Biochemist: What is the target, and where on it does the binder sit?

Structural biologist: It is a bacterial ester cyclase, and the chain shown may be only one domain of it. The site mixes helix residues (Glu49, Gly50, Ala53, Tyr54, Gly57, Leu58, Ala129, Leu130, Leu132, Met133), strand residues (Ile44, Arg45, Phe46, Met107, Gln127) and loop residues (His39, Arg42, Phe62, Met95, Gly96, Gln97, Ile98, Val138, Ile139). Much of it is nonpolar, with some charged and polar groups.

Biochemist: The binder is a nanobody, numbered sequentially along the chain. These are the sequences.

Target: MTPEEENLGNRSHKEWLEGHNPDIVDEIYAEDCVIYGNHMPRAIRFGREGFKAYGAGLYTAFPDMKIHHDMVVTEEDGQYQMVFWTFTGTHLGPMGQIPPTGRKVSMSGIDVFRVADGEIKELYLAQDALGLMQQLGVIPG

Starting binder: QVQLVESGGGLVQPGRSLRLSCAASGYDIVLLNIAWYRQAPGKQRELVASINLFGPNLYADSVKGRFTISRDNGKNTVYLQMNSLKPEDTAVYYCNVDGSDYWGQGTQVTVSS

Modelled complex:
């Protein structure tokens, strides 16, 4: 993996999501990219446009969002990079059907990126959605 | 186990409305991405609308502006409001938890004169 390729996940988090700039998705994700995850809608598993909408939902709900990289593991001589992250933000906009609560949250997760030919080809996403909903007061904690 | 039961289908004239219900048990729907699909005879099952944990509600181009997906967390139920129905909306409608291979029997919607 080149240094530029090793930086794609960071660009996804910092430039796209924290930066509120969906054009980054077109630069760093393959046109035929696949996103996997327990809480990912099937409609965004295959392609850029659905994933842009997913990301817009996040920074609409949490306009001050930050994604802190707690640990990064890059496969030697391979295509995979794993990021253990902590998401922080304040719930100031609607999140789907959940009206803004004004609560500050912290949510842990893992991204596994497969990178080839200068682009992210696959993303495997796991996140603590239950913990988030408990912090928002939507589910009892 | 999440169990989803579709209801609310029927025979209606073009231009009329129906509201489909997807009642969930065994899990809190606020943690789920739930979608409506439809399958007409001889065609593949297609996505109609989804209501998502993160991100906006999504709609197929063929139903945008006519169909609305919503949820009532207190009743643990997802709805599909179908307005301005057309004969091409005729299909069996299914609700499904995104990522599941399990499909119920669905509810038949027939739009005909």
């Amino acid at each position: 993996m080149t240094p530029e390729e090793e930086n794609l996940g960071n660009r996804s988090h910092k430039e796209w999501l924290e930066g509120h700039n969906p054009d980054i998705v077109d630069e760093i994700y393959a046109e035929d990219c696949v996103i996997y995850g327990n809480h990912m809608p099937r409609a965004i598993r295959f392609g850029r446009e659905g994933f842009k909408a997913y990301g817009a939902g996040l920074y609409t709900a949490f306009p001050d969002m930050k994604i802190h990289h707690d640990m990064v593991v890059t496969e030697e001589d391979g295509q995979y990079q794993m990021v253990f992250w902590t998401f922080t933000g304040t719930h100031l906009g609607p999140m789907g059907q959940i009206p803004p609560t004004g609560r500050k949250v912290s949510m842990s997760g893992i991204d596994v990126f497969r990178v080839a030919d200068g682009e992210i080809k696959e993303l495997y996403l796991a996140q603590d959605a239950l913990g988030l909903m408990q912090q928002l007061g939507v589910i009892p904690g | 186990q999440v169990q989803l039961v579709e209801s609310g289908g029927g025979l209606v004239q073009p231009g009329r409305s129906l509201r489909l219900s997807c009642a969930a048990s065994g899990y809190d729907i606020v943690l789920l991405n739930i979608a409506w699909y439809r399958q007409a005879p001889g065609k593949q099952r297609e996505l109609v609308a989804s209501i998502n944990l993160f991100g906006p509600n999504l709609y197929a181009d063929s139903v945008k502006g006519r169909f609305t997906i919503s949820r009532d967390n207190g009743k643990n139920t997802v709805y599909l409001q179908m307005n301005s129905l057309k004969p091409e909306d005729t299909a069996v409608y299914y609700c499904n938890v995104d990522g599941s291979d399990y499909w119920g029997q669905g509810t038949q919607v027939t739009v005909s004169s």

Structural biologist: Everything we say about structure or binding here is computed; none of it has been measured. The starting design is also the first incumbent, and its predicted pose is too uncertain to assign contacts.

Biochemist: Start with CDR3. True or false: compared with the incumbent, p.Gly99Val changes binding to the target very little. Gly99 has no contact we can trust.

Structural biologist: True, as far as the prediction goes, so the incumbent stays. Val99 has no dependable pose either, and the contacts cannot say why the added nonpolar side chain makes no difference.

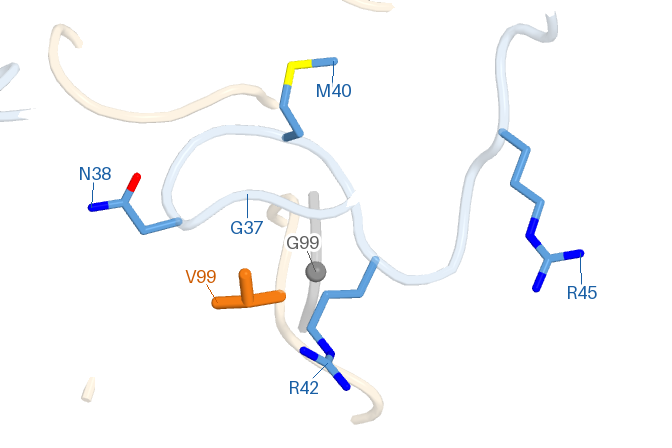
Close-up of p.Gly99Val, with the old side chain in gray, the new one in orange and the target's Gly37, Asn38, Met40, Arg42 and Arg45 in blue. Each close-up shows one of several predicted models, with close polar atoms joined by dashes; some don't hold up in repeat predictions, and the text doesn't count them.

Biochemist: Now CDR2, where Leu53's contacts are equally unclear. Help me understand the effect of p.Leu53Arg on how well the binder recognises the target.

Structural biologist: Recognition is predicted to suffer, and the incumbent stays. The pose remains unreliable, so this is only an inference: a charged arginine may suit a largely nonpolar site less well than leucine.

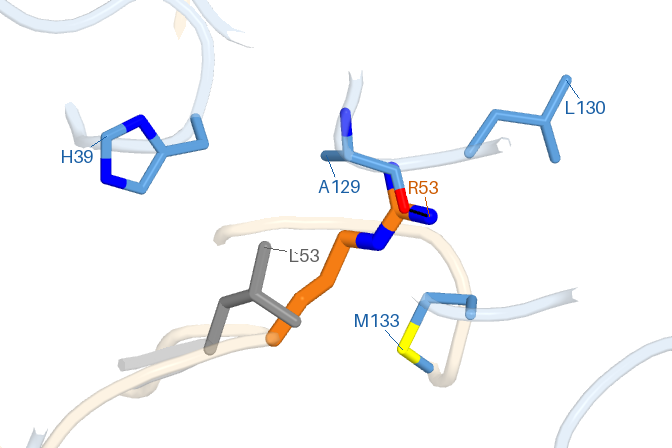
Close-up of p.Leu53Arg, with the target's His39, Ala129, Leu130 and Met133.

Biochemist: Should p.Pro56Leu+p.Asp98Glu be avoided? It pairs a CDR2 mutation with a CDR3 one, and neither old residue has a readable contact.

Structural biologist: Yes, predicted binding drops, and the incumbent is kept. No trustworthy contacts appear for Leu56 or Glu98, so the loss cannot be explained or assigned to either mutation.

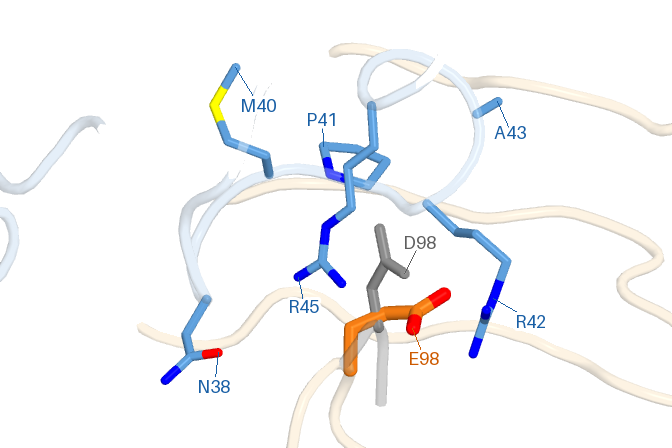
Close-up of p.Asp98Glu, with the target's Asn38, Met40, Pro41, Arg42, Ala43 and Arg45.

Biochemist: Is the p.Phe54Asn mutant an improvement over the incumbent for binding the target? Phe54 is in CDR2, its partners still uncertain.

Structural biologist: No, the prediction makes it a step backward, so Phe54 stays. Asn54 has no reliable pose, but the loss of a large aromatic side chain in favour of a small polar one is a plausible cause.

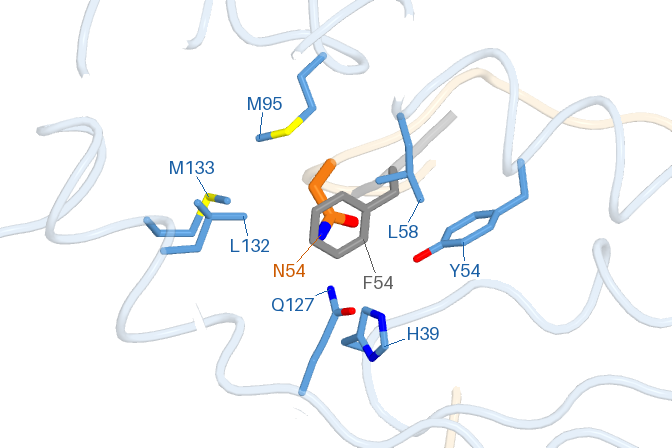
Close-up of p.Phe54Asn, with the target's His39, Tyr54, Leu58, Met95, Gln127, Leu132 and Met133.

Biochemist: What consequence does p.Ser100Thr have for binding to the target? Ser100 is in CDR3, again without a contact we can rely on.

Structural biologist: None is predicted, and the incumbent stays. Thr100 has no clear contact either. The two residues are chemically alike, both small with a hydroxyl group, which probably accounts for the result.

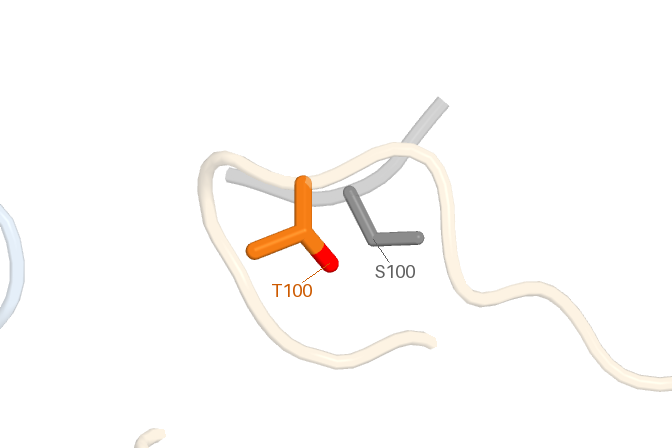
Close-up of p.Ser100Thr, with the old binder laid onto the new pose and no target residue close enough to be drawn.

Biochemist: True or false: p.Asn52Gln, in CDR2, barely changes binding relative to the incumbent. Asn52's contacts are unresolved.

Structural biologist: True, by prediction; the incumbent stands. Gln52 gives no reliable contact. It keeps the same amide group on a slightly longer side chain, so a similar result is reasonable.

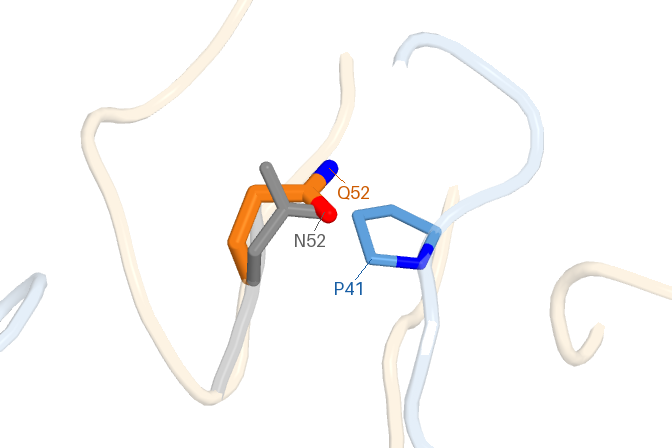
Close-up of p.Asn52Gln, with the target's Pro41.

Biochemist: Back in CDR3, what does p.Asn96Pro do to recognition of the target? Asn96 has no dependable contact.

Structural biologist: Predicted recognition looks essentially the same, and the incumbent stays. Pro96 is no better resolved, so the contacts offer no explanation.

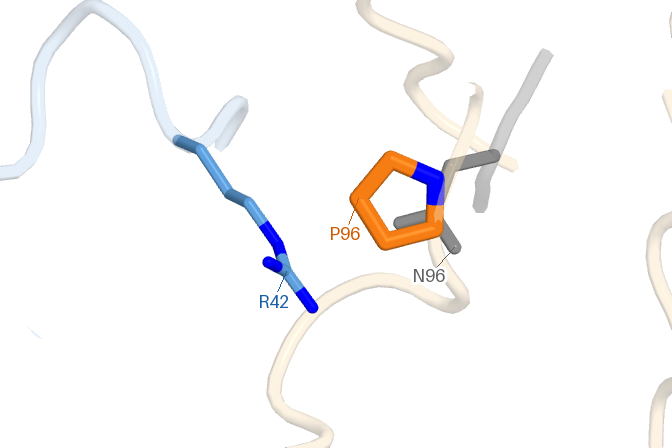
Close-up of p.Asn96Pro, with the target's Arg42.

Biochemist: Should p.Asp28Pro be avoided? Asp28 is in CDR1, and its surroundings are as uncertain as the rest.

Structural biologist: No, it is predicted to boost binding, and this mutant becomes the incumbent. The pose is now clear enough to read, with Pro28 against the target's Ile139. A nonpolar residue probably suits that isoleucine better than a charged aspartate does.

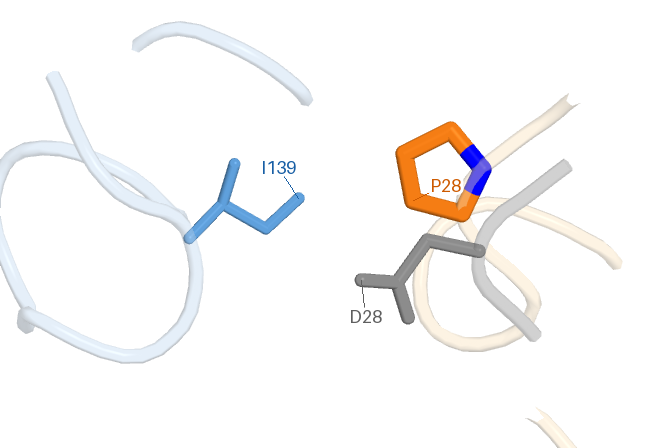
Close-up of p.Asp28Pro, with the target's Ile139.

Biochemist: So Pro28 is carried forward, and we can discuss contacts. In CDR1, Asn33's side chain hydrogen-bonds to the backbone of the target's His39 and rests on its Pro41. Is the p.Asn33Arg mutant an improvement?

Structural biologist: No, it is a predicted step backward, and Asn33 is retained. Arg33 has no reliable pose. Arginine is longer and charged, so it may not fit where the smaller, neutral asparagine does.

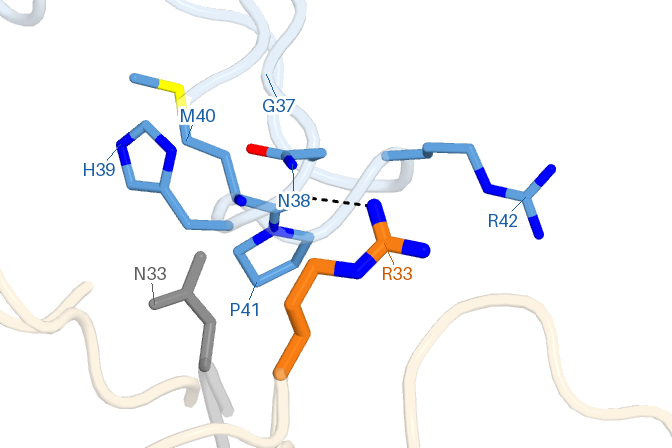
Close-up of p.Asn33Arg, with the target's Gly37, Asn38, His39, Met40, Pro41 and Arg42.

Biochemist: Next is p.Leu53Trp+p.Asp98Val. Leu53 touches the target's His39 and Met133. Asp98 lies against Pro41 and Arg42, forms a salt bridge with Arg42 and hydrogen-bonds to that residue's backbone. What consequence does the pair have for binding?

Structural biologist: Binding is expected to become weaker, so neither mutation is kept. Both new residues lack a dependable pose. Valine cannot form a salt bridge, which may contribute, but the pair leaves tryptophan's share unknown.

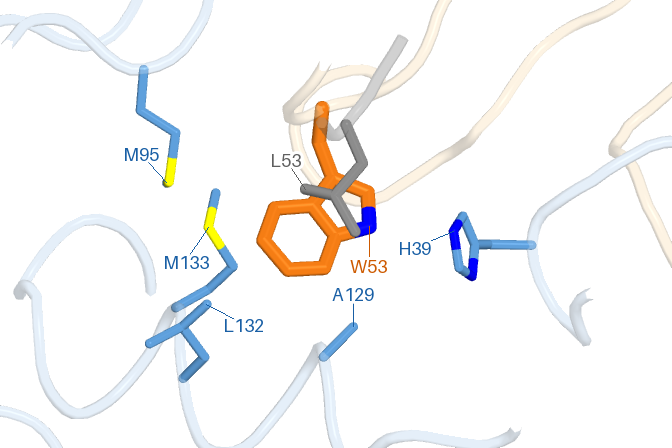
Close-up of p.Leu53Trp, with the target's His39, Met95, Ala129, Leu132 and Met133.

Biochemist: Asn52 in CDR2 now packs against the target's Pro41. True or false: p.Asn52Phe changes binding very little compared with the incumbent.

Structural biologist: False; predicted binding improves, and Phe52 joins Pro28 in the new incumbent. The pose shifts, placing Phe52 on the target's Ile44 and Phe46. Asn33 moves from Pro41 to Met40, and Pro56 gains Phe46 and Gly50, while Val30 loses Val138 and Leu31 loses Met133. The likely benefit is a large aromatic side chain meeting nonpolar residues.

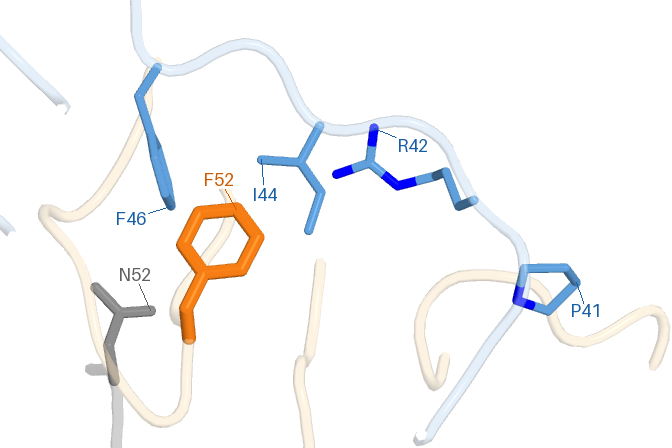
Close-up of p.Asn52Phe, with the target's Pro41, Arg42, Ile44 and Phe46.

Biochemist: Now p.Pro56Gly+p.Asn57Val, two neighbours in CDR2. Pro56 packs on the target's Phe46, Gly50, Ala53 and Tyr54, while Asn57 has no steady contact. How does the pair affect recognition?

Structural biologist: Recognition is predicted to improve greatly, and both mutations enter the incumbent. Gly56 and Val57 themselves make only marginal contact, both with the target's Ala53 and Gly56 also with its Gly57. The pose shifts again: Phe52 gains Gly50 and Ala53 but leaves Ile44, and Val30 regains Val138. Asn33 loses Met40, and Phe54 loses Gln127. Perhaps the smaller glycine makes room for Phe52, but the two mutations are not tested apart.

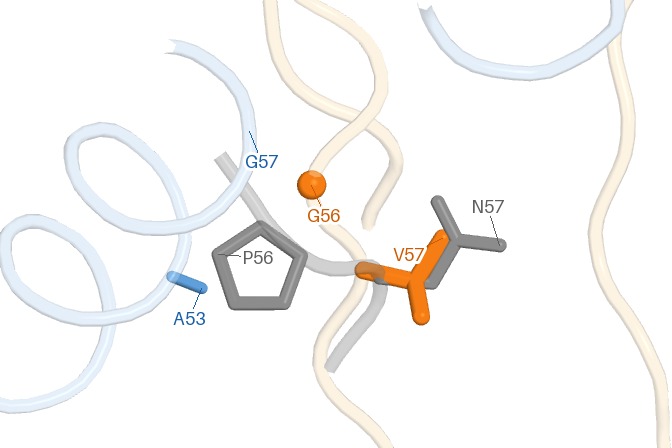
Close-up of p.Pro56Gly+p.Asn57Val, with the old binder laid onto the new pose and the target's Ala53 and Gly57.

Biochemist: Phe52 now covers the target's Phe46, Gly50, Ala53 and Tyr54. Should p.Phe52Ser be avoided?

Structural biologist: Yes, predicted binding drops, and Phe52 stays. Ser52 reaches only Tyr54, and the neighbouring Leu53 loses the target's Ala129. Serine is probably too small and polar to replace the aromatic ring.

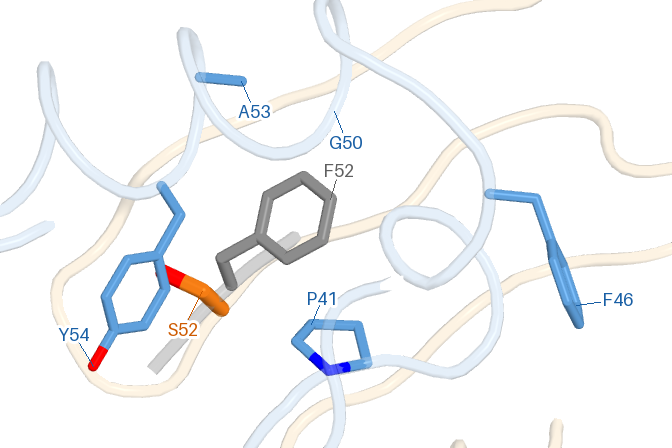
Close-up of p.Phe52Ser, with the target's Pro41, Phe46, Gly50, Ala53 and Tyr54.

Biochemist: Consider p.Leu31Met+p.Phe52Ile. In CDR1, Leu31 packs on the target's Ala129, Leu130, Met133 and Ile139; Phe52's contacts are as before. Is this mutant better than the incumbent?

Structural biologist: No, the prediction is a step backward, so both original residues remain. Met31 keeps all of Leu31's partners, whereas Ile52 holds only Ala53 and Tyr54. Phe54 gains Met107 but loses the target's Gly57. Isoleucine's smaller, non-aromatic side chain may be the weakness, though the mutations are not separated.

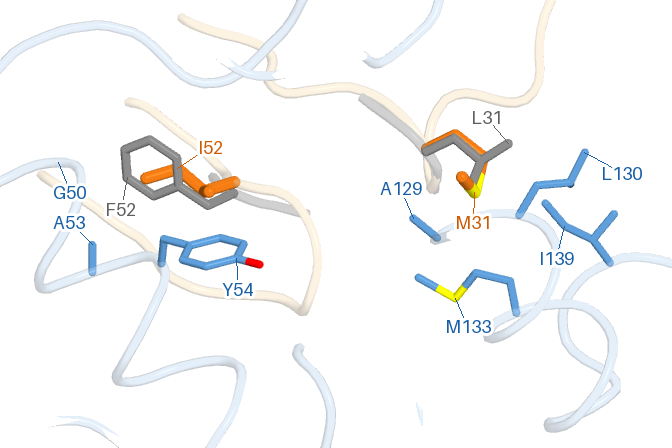
Close-up of p.Leu31Met+p.Phe52Ile, with the target's Gly50, Ala53, Tyr54, Ala129, Leu130, Met133 and Ile139.

Biochemist: And p.Leu31Asp alone, starting from those same nonpolar contacts of Leu31: what consequence does it have for binding?

Structural biologist: Binding is predicted to become much weaker, and Leu31 stays. Asp31 gains a hydrogen bond with the target's His39 but gives up Leu31's nonpolar partners. Pro28 loses Ile139, Val30 loses Val138 and Leu53 loses Ala129, while Phe54 gains Met107. A negative charge is probably a poor match for this nonpolar patch.

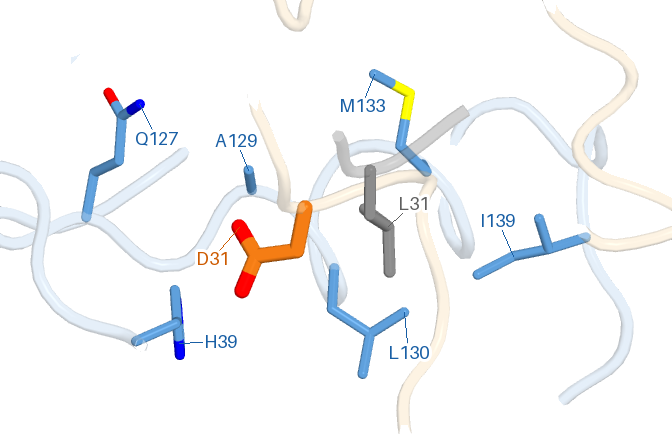
Close-up of p.Leu31Asp, with the target's His39, Gln127, Ala129, Leu130, Met133 and Ile139.

Biochemist: Which design finishes as the overall best?

Structural biologist: The one carrying p.Asp28Pro+p.Asn52Phe+p.Pro56Gly+p.Asn57Val. It is predicted to bind far better than the starting design, with a confident modelled interface.

Final binder: QVQLVESGGGLVQPGRSLRLSCAASGYPIVLLNIAWYRQAPGKQRELVASIFLFGGVLYADSVKGRFTISRDNGKNTVYLQMNSLKPEDTAVYYCNVDGSDYWGQGTQVTVSS

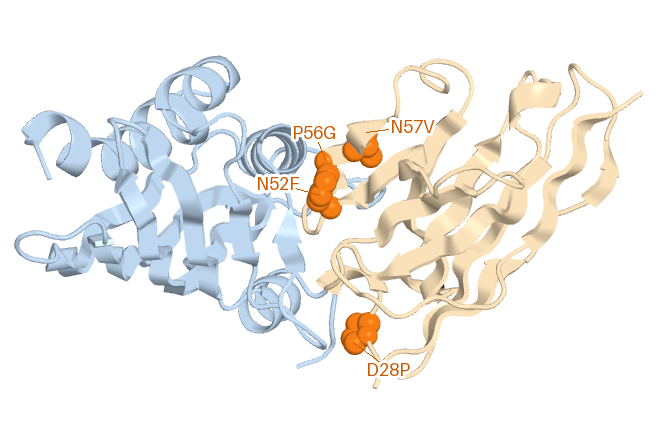
The whole final complex, with the target in pale blue, the binder in pale orange and the side chains that differ from the start as orange spheres.

Biochemist: What, then, does this target want from a binder?

Structural biologist: The predictions favor nonpolar side chains from CDR1 and CDR2. In CDR1, Pro28 meets the target's Ile139, Val30 meets Met133, Val138 and Ile139, and Leu31 sits among Ala129, Leu130, Met133 and Ile139. Position 31 should stay nonpolar and avoid aspartate; methionine is tested only alongside another change.

In CDR2, position 52 favors phenylalanine. Serine is worse there, and isoleucine looks worse too, though only in a pair. Phe54 reaches the target's Tyr54, Gly57, Leu58, Met95, Leu132 and Met133, and asparagine is a poor substitute. Leu53 contacts Tyr54 and Ala129; arginine is unfavorable there, while tryptophan remains unresolved. Gly56 and Val57 are worth keeping together, since their separate effects are unknown.

Biochemist: And the rest of the surface?

Structural biologist: Leu58 of the binder packs on the target's Glu49. From the framework, Ser70 packs on Gln97, and Arg71 hydrogen-bonds to Gln97 through its own backbone. CDR3 makes no listed contact in the final model. The single changes at positions 96, 99 and 100 look neutral, but they are tested before the pose is clear. Arginine at position 33 is also best avoided, although that test predates the final pose.